Minibinder design against an ABM domain-containing protein

The starting design is a 76-residue, largely helical minibinder that the modelling cannot place on its target with any confidence. That target is an ABM domain-containing protein from a Gammaproteobacteria bacterium, possibly a single domain of it. All structures here are computer-generated, and the effects on binding are predicted by scoring their interfaces, not measured.

Target sequence: MPEEDNLVAHFCTYKRWQLRDRDNLEALRKLVAEEIVPRYAILPGCQKLSLELIDESDAVLTIQVWDDRTTWETVLQSEAYARWFREYQPILELWDELAIFVDEWTADALGIDPPGQSD

Starting binder: MEILELSEKQRKEAKEFLKRLIKKGKGSYKDAKAFAKELAKDNKDSDSESLREFLEQVIVNFFFGGSLLALLFRAD

Folding the sequences together gives this model.
């Protein structure tokens, strides 16, 4: 019988950012790909970090997928993350030249995906 | 730097800090750091450097690592 863990598949965090200049998108993409994704990839339980352009706006969405909420909370309180904080400040300074935070939310991603490929 | 040792007053101030950042649309890292410094200077109950360091950790978590949940963890 499936356990209750199958109801909640992942934990997701979402942040919306307004580009300071529309031309900053490519620089932001490169910063995410080259500096941010590799650093998140080594954190325990971080499955994915992605960047999406929101519709016809000058806004982007950063999405983090974690194994579960408890893993995310544990990592945020770890010594590894505290040490990582200082390494991240230069990245945040570069980011700050490109985009401004708008809002955030979190969600449990429910397991509704079909087992195979869809149409 | 550790999120675990905030007083009840510091936790309340950190929550208000994040709410004010979001409400006012002040989403630059530079502005968030400046606001954290100002909030820490007004704190009479504890070492202002310790509060500033905590709020800067909150900012990093807020921007890249998480949300208000990191602040609420200590309450339980």

Each round mutates the best binder so far, the incumbent, and is compared with it.

Round 1 makes F64S, in the loop after helix 3, and R74M, in helix 4. The pair is predicted to boost binding and becomes the incumbent. The binder now has a defined pose, in which S64 hydrogen-bonds through its backbone to target Y40 and Q64, also bonds to Y81, and rests against W84 and Y88. A small polar residue may fit this aromatic pocket more easily than phenylalanine. M74 has no consistent contact, though its share of the gain is unknown.

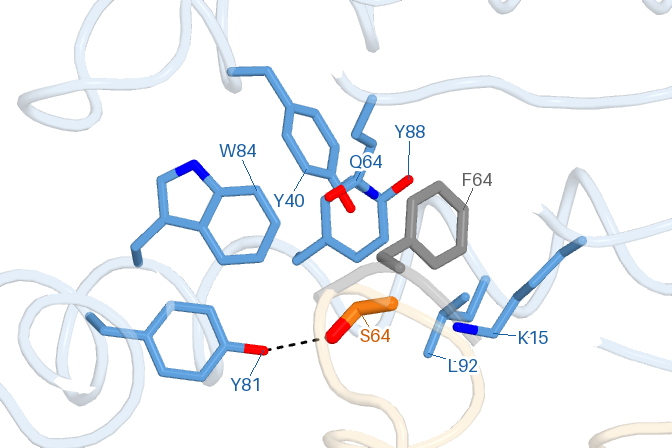
F64S near target Y40, Q64, Y81, W84 and Y88, with the old side chain gray, the new one orange and target residues blue. Only one of the repeated predictions is pictured each time, with dashes for its possible hydrogen bonds; the text goes by what most predictions agree on, which may be fewer bonds.

Round 2 tries G27T and F62Y, for a large predicted loss. In the incumbent, loop residue G27 pairs backbone to backbone with target strand residue F101, while F62 in helix 3 lies against F101 and E104 and bonds through its backbone to K15. The variant has no reliable pose. Threonine may strain a turn that suits glycine, or the added hydroxyl may crowd the strands.

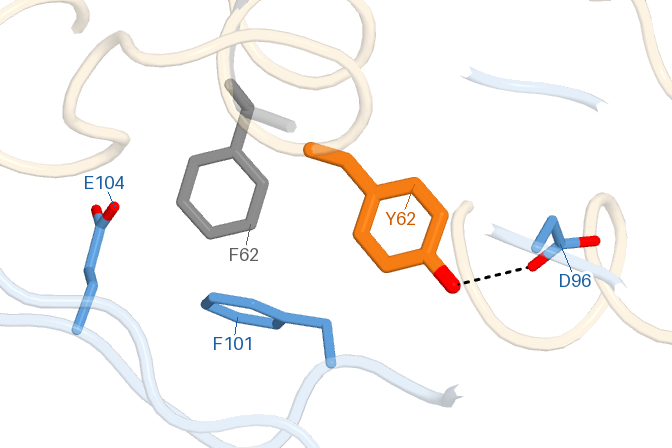
F62Y beside target D96, F101 and E104.

With Y29M and G65K, round 3 scores far below the incumbent and loses the pose. Y29, in helix 2, normally lies along target L92, E93 and D96, and the backbone of loop residue G65 bonds to target W72. Methionine lacks the broad face of the ring, and lysine brings a charge into largely nonpolar surroundings. Either could be costly.

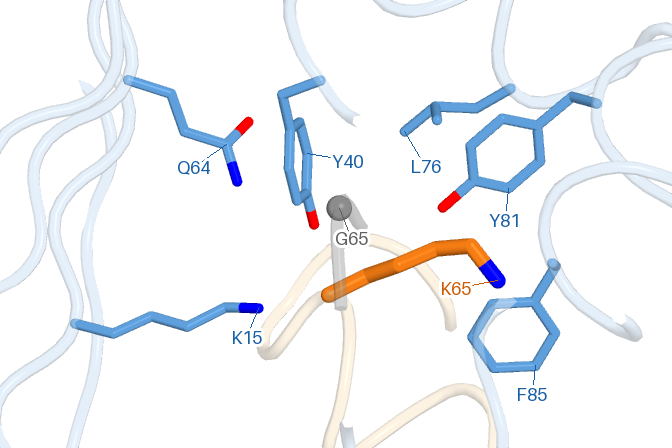
G65K among target Y40, L76, Y81 and F85.

Round 4 combines L4V, F63L and G65A, which are predicted to diminish binding. Binder L4, near the N-terminus, had touched target Q77 and S78, and F63 in helix 3 had nestled against W17, L92 and F101. The variant cannot be placed reliably. Leucine may fill that hydrophobic patch less fully, but the other two mutations cloud the picture.

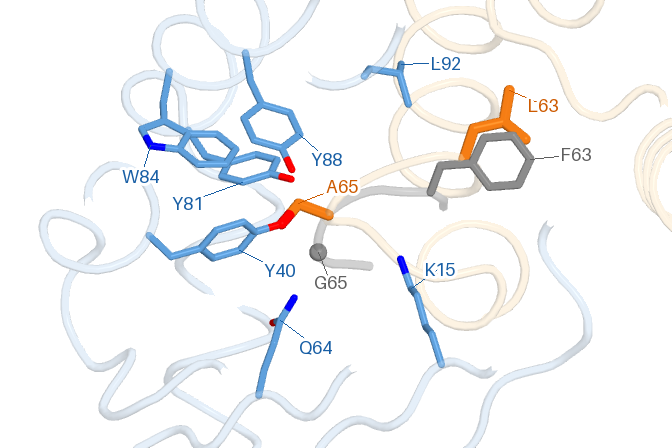
G65A and F63L near target Y40, Y81, W84, Y88 and L92.

Round 5 puts Q57K and N61Q into helix 3 and scores about level with the incumbent, which stays. Q57 had leaned on target F85, whereas K57 only grazes E79. N61 had just brushed Y81, whereas the longer Q61 reaches F85 and hydrogen-bonds to the backbone of L76. The F85 contact passes from one position to the other, so the effects may cancel.

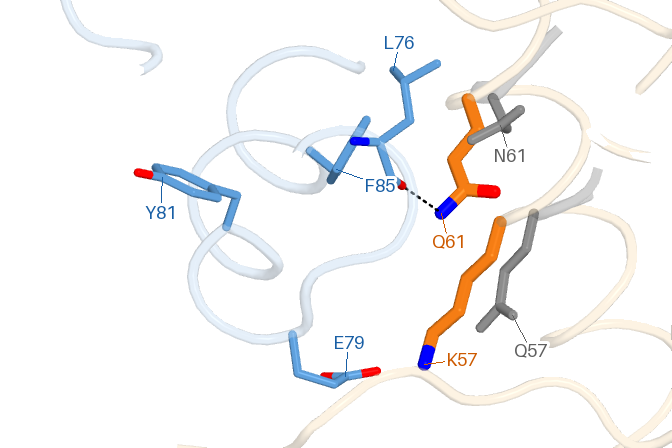
N61Q and Q57K with target L76, E79, Y81 and F85.

L4W, K30E and Q57W, in round 6, bring a large predicted loss. No dependable pose remains, so the contacts of L4 with target Q77 and S78, Q57 with F85, and the K30 backbone with D96 are all in doubt. Glutamate at the start of helix 2 could be repelled by acidic D96 and E93, and either tryptophan could be too bulky.

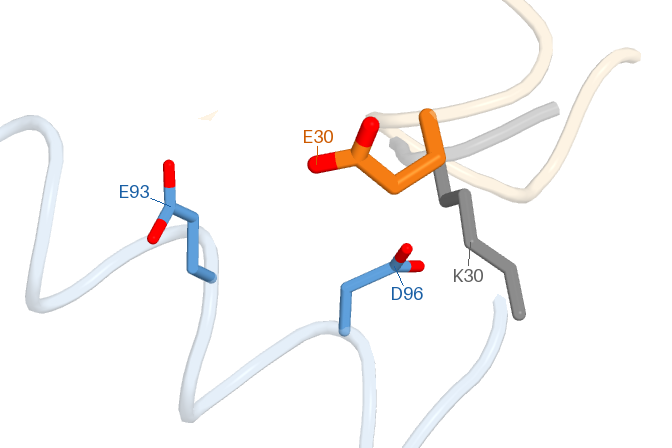
K30E near target E93 and D96.

In round 7, Y29V with K30R scores below the incumbent. Both original residues make backbone hydrogen bonds to target D96, and the variant has no settled pose. Arginine keeps the positive charge, so suspicion falls more on valine, which is short and a poor helix former, although neither mutation is tested alone.

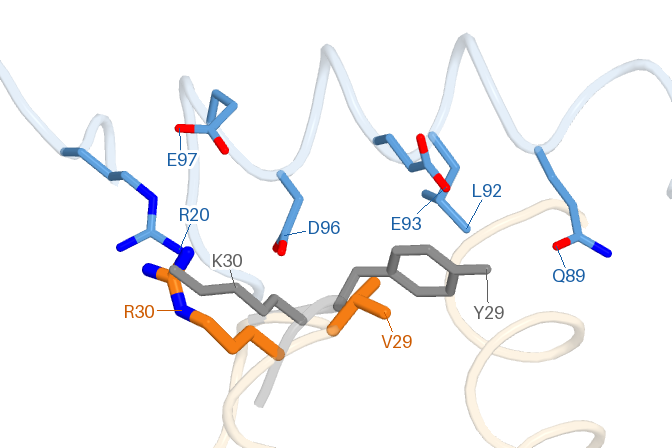
Y29V and K30R facing target L92, E93, D96 and E97.

Round 8 introduces L4A and F63V, and is predicted to diminish binding sharply. Both shrink side chains that touched the target, L4 at Q77 and S78 and F63 at W17, L92 and F101, and the pose becomes uncertain. As in round 4, the two positions change together, so the need for a large residue at 63 remains an inference.

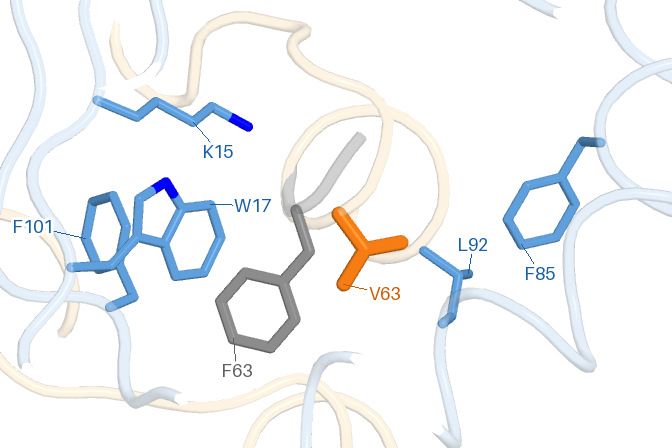
F63V beside target W17, L92 and F101.

Round 9 makes G65M and, in helix 4, L69E. This is a predicted gain, and both are kept. Glycine offered only a backbone bond to target W72. M65 retains it, adds another to Y40, and settles its side chain among Y40, L43, W66, V75, L76 and Y81. A long, flexible, uncharged residue plausibly fills a pocket that alanine would leave mostly empty and lysine would burden with charge. Position 69 trades a backbone bond to target E104 for contact with T106, and the S64 backbone gains a bond to K15.

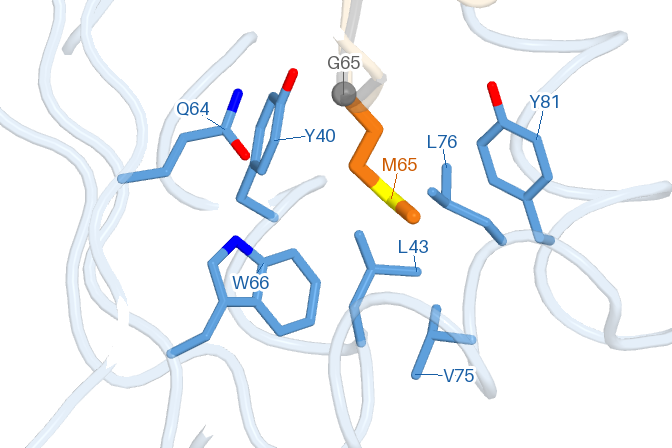
G65M among target Y40, L43, W66, V75, L76 and Y81.

Round 10, with E16K in helix 1 and S67T in the loop before helix 4, scores above the incumbent and replaces it. Serine touched target W72, and threonine, with its extra methyl group, touches E104 as well. Position 16 has no lasting contact before or after, though a more positive binder may suit this acidic target. Elsewhere, binder K33 forms a salt bridge with target E93, M65 reaches F85 and M74 meets L76. Binder Q57 leaves target F85, F62 leaves E104, and S64 drops its bond to K15.

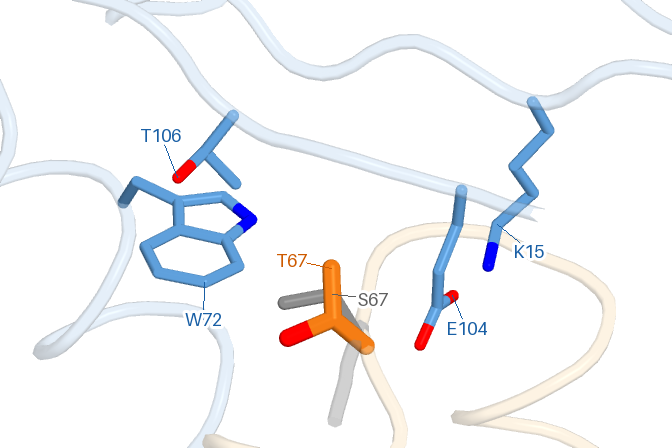
S67T with target K15, W72, E104 and T106.

Round 11 tests Y29L, N61K and F62Y, which together score far below the incumbent. The original residues rest on the target helix around L92, on F85 and on F101, respectively, and the variant finds no convincing placement. This is another aliphatic replacement for Y29 and another tyrosine at 62, but the charge at 61 could also contribute.

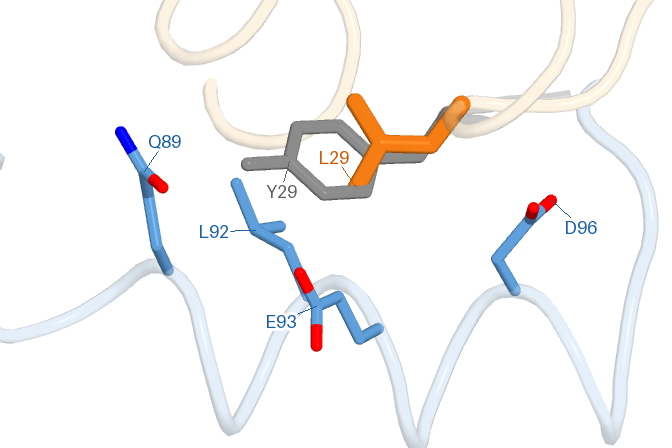
Y29L alongside target Q89, L92, E93 and D96.

The mutations in round 12 are K33S and F62H, and the predicted loss is large. Serine cannot make the salt bridge from helix 2 to target E93, and histidine is a smaller, more polar partner for target F101 than phenylalanine. Either might explain why the pose is lost.

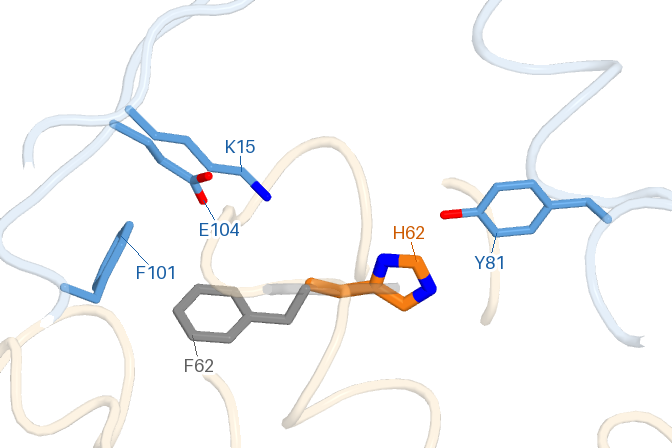
F62H near target K15, Y81, F101 and E104.

Round 13 pairs I3L, near the N-terminus, with G25Y, in helix 1. It is predicted to diminish binding greatly, and its pose is unreliable. Neither original residue touches the target consistently, so the contacts do not explain this. G25 may help the chain turn toward G27.

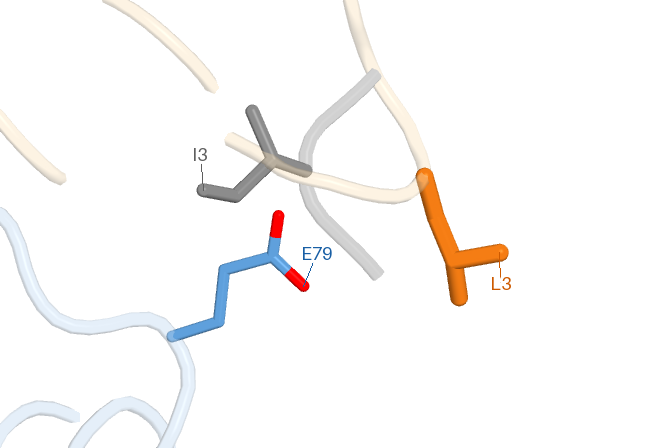
I3L near target E79, with the two designs superposed.

G25A, K30V and L68V make up round 14, which scores far below the incumbent and has no firm pose. The backbones of K30 and L68 had bonded to target D96 and E104 from the starts of helices 2 and 4. Branched valine could distort either site, and the glycine at 25 is again missing.

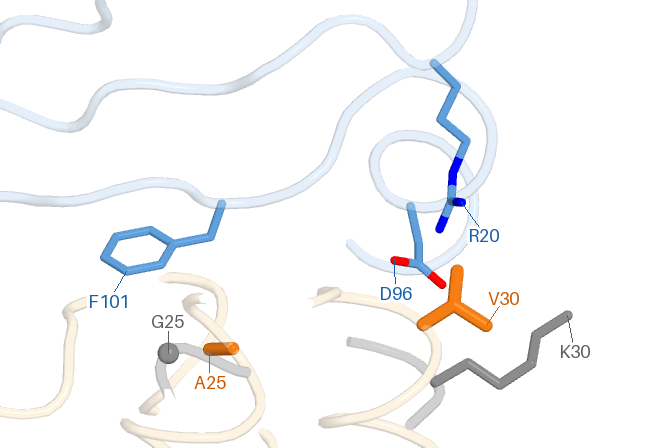
K30V and G25A near target R20, D96 and F101, with the two designs superposed.

Round 15 brings F62R and M74E, with a large predicted loss and an undefined pose. F62 had lain against target F101, and M74 against L76 and Q77. Both mutations put a charge where a nonpolar side chain met the target, which probably makes burial more expensive.

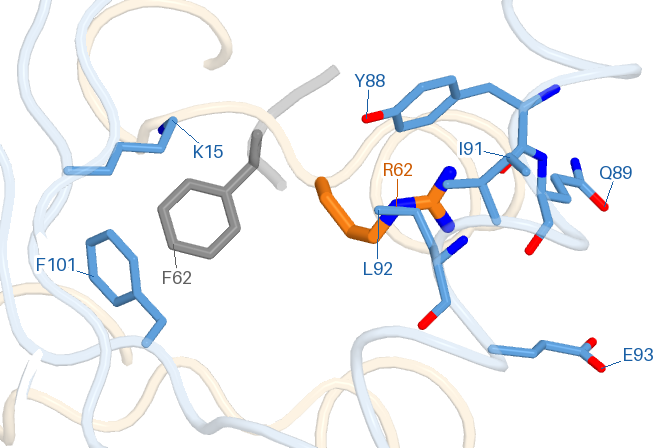
F62R with target K15, Y88, L92, E93 and F101, with the two designs superposed.

Round 16 alters helix 4 with E69M, L71R and M74F, and is predicted to diminish binding substantially. E69 had only skimmed target E104, and L71 made no regular contact. With no trustworthy pose, the cause is unclear. A rigid ring at 74 may fit target L76 and Q77 poorly, or arginine may disturb the binder's fold.

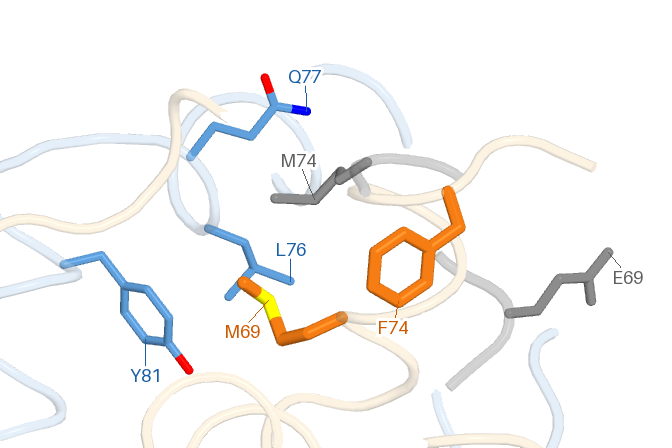
M74F and E69M with target L76, Q77 and Y81.

In round 17, I3M and F63D score far below the incumbent, and the pose is lost. I3 had no stable contact, while F63 sat against target W17 and L92. A carboxylate in that hydrophobic patch is the likelier cause.

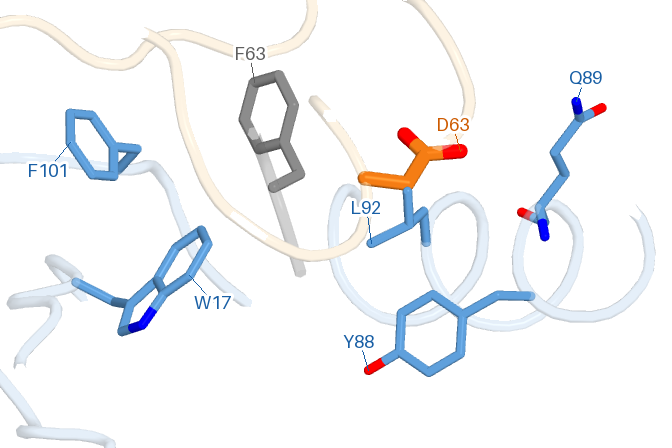
F63D among target W17, Y88, L92 and F101, with the two designs superposed.

Round 18 makes M1F, I3R and A70M, which are predicted to boost binding and are all kept. Positions 1 and 3, previously without lasting contacts, now engage a target loop. F1 pairs backbone to backbone with S78, and R3 lies against E79 and bonds to it through its own backbone. Arginine's charge may suit this acidic spot better than leucine or methionine would. In helix 4, A70 touched only target W72, whereas M70 also covers E73, L76 and Q77. Binder I22 gains contact with target F101, and the M65 side chain moves off Y40.

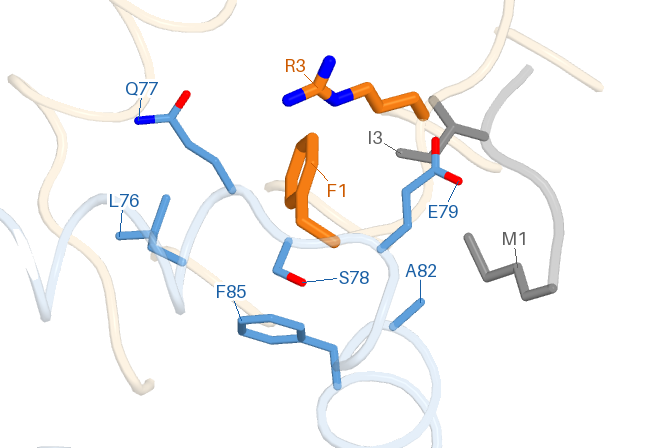
M1F and I3R beside target Q77, S78 and E79, with the two designs superposed.

The best design overall comes from round 18 and carries M1F, I3R, E16K, F64S, G65M, S67T, L69E, A70M and R74M. It scores far above the start and has a confidently predicted interface.

Final binder: FERLELSEKQRKEAKKFLKRLIKKGKGSYKDAKAFAKELAKDNKDSDSESLREFLEQVIVNFFSMGTLEMLLFMAD

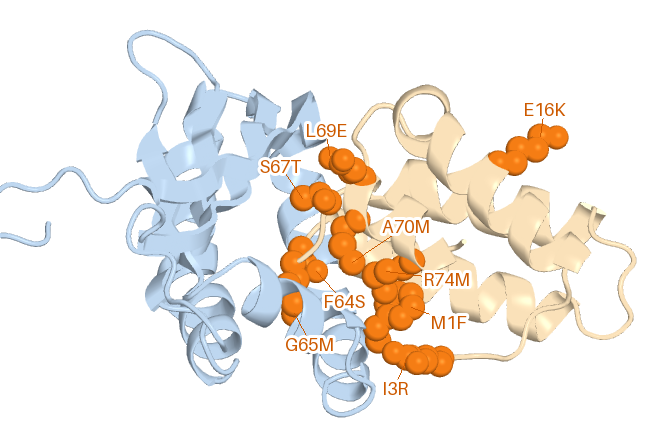
The final complex, with the target pale blue, the binder pale orange and side chains that differ from the start as orange spheres.

The predictions favor a binder that fills this target's hydrophobic pocket while anchoring its own backbone with hydrogen bonds. At the center, they favor a small serine at 64 beside target W84 and Y88, and a long nonpolar methionine at 65 among L43, W66, V75, L76, W84 and F85. Phenylalanines at 62 and 63 cover target F101, W17 and L92, with V60 and N61 against F85. T67, M70 and M74 extend the interface along target W72, L76 and Q77, while the L68 backbone bonds to E104.

On one flank, the predictions favor glycine at binder 27 for pairing with target F101, the ring of Y29 against L92, and lysines at 30 and 33 near D96 and E93. On the other, they favor an N-terminus, with arginine at 3, that reaches target S78 and E79. They argue against charges at binder 62, 63, 65 and 74, against replacing the rings at 29, 62 and 63, and against giving up the glycines at 25 and 27. Every round changes several residues at once, so each single-position preference is an inference.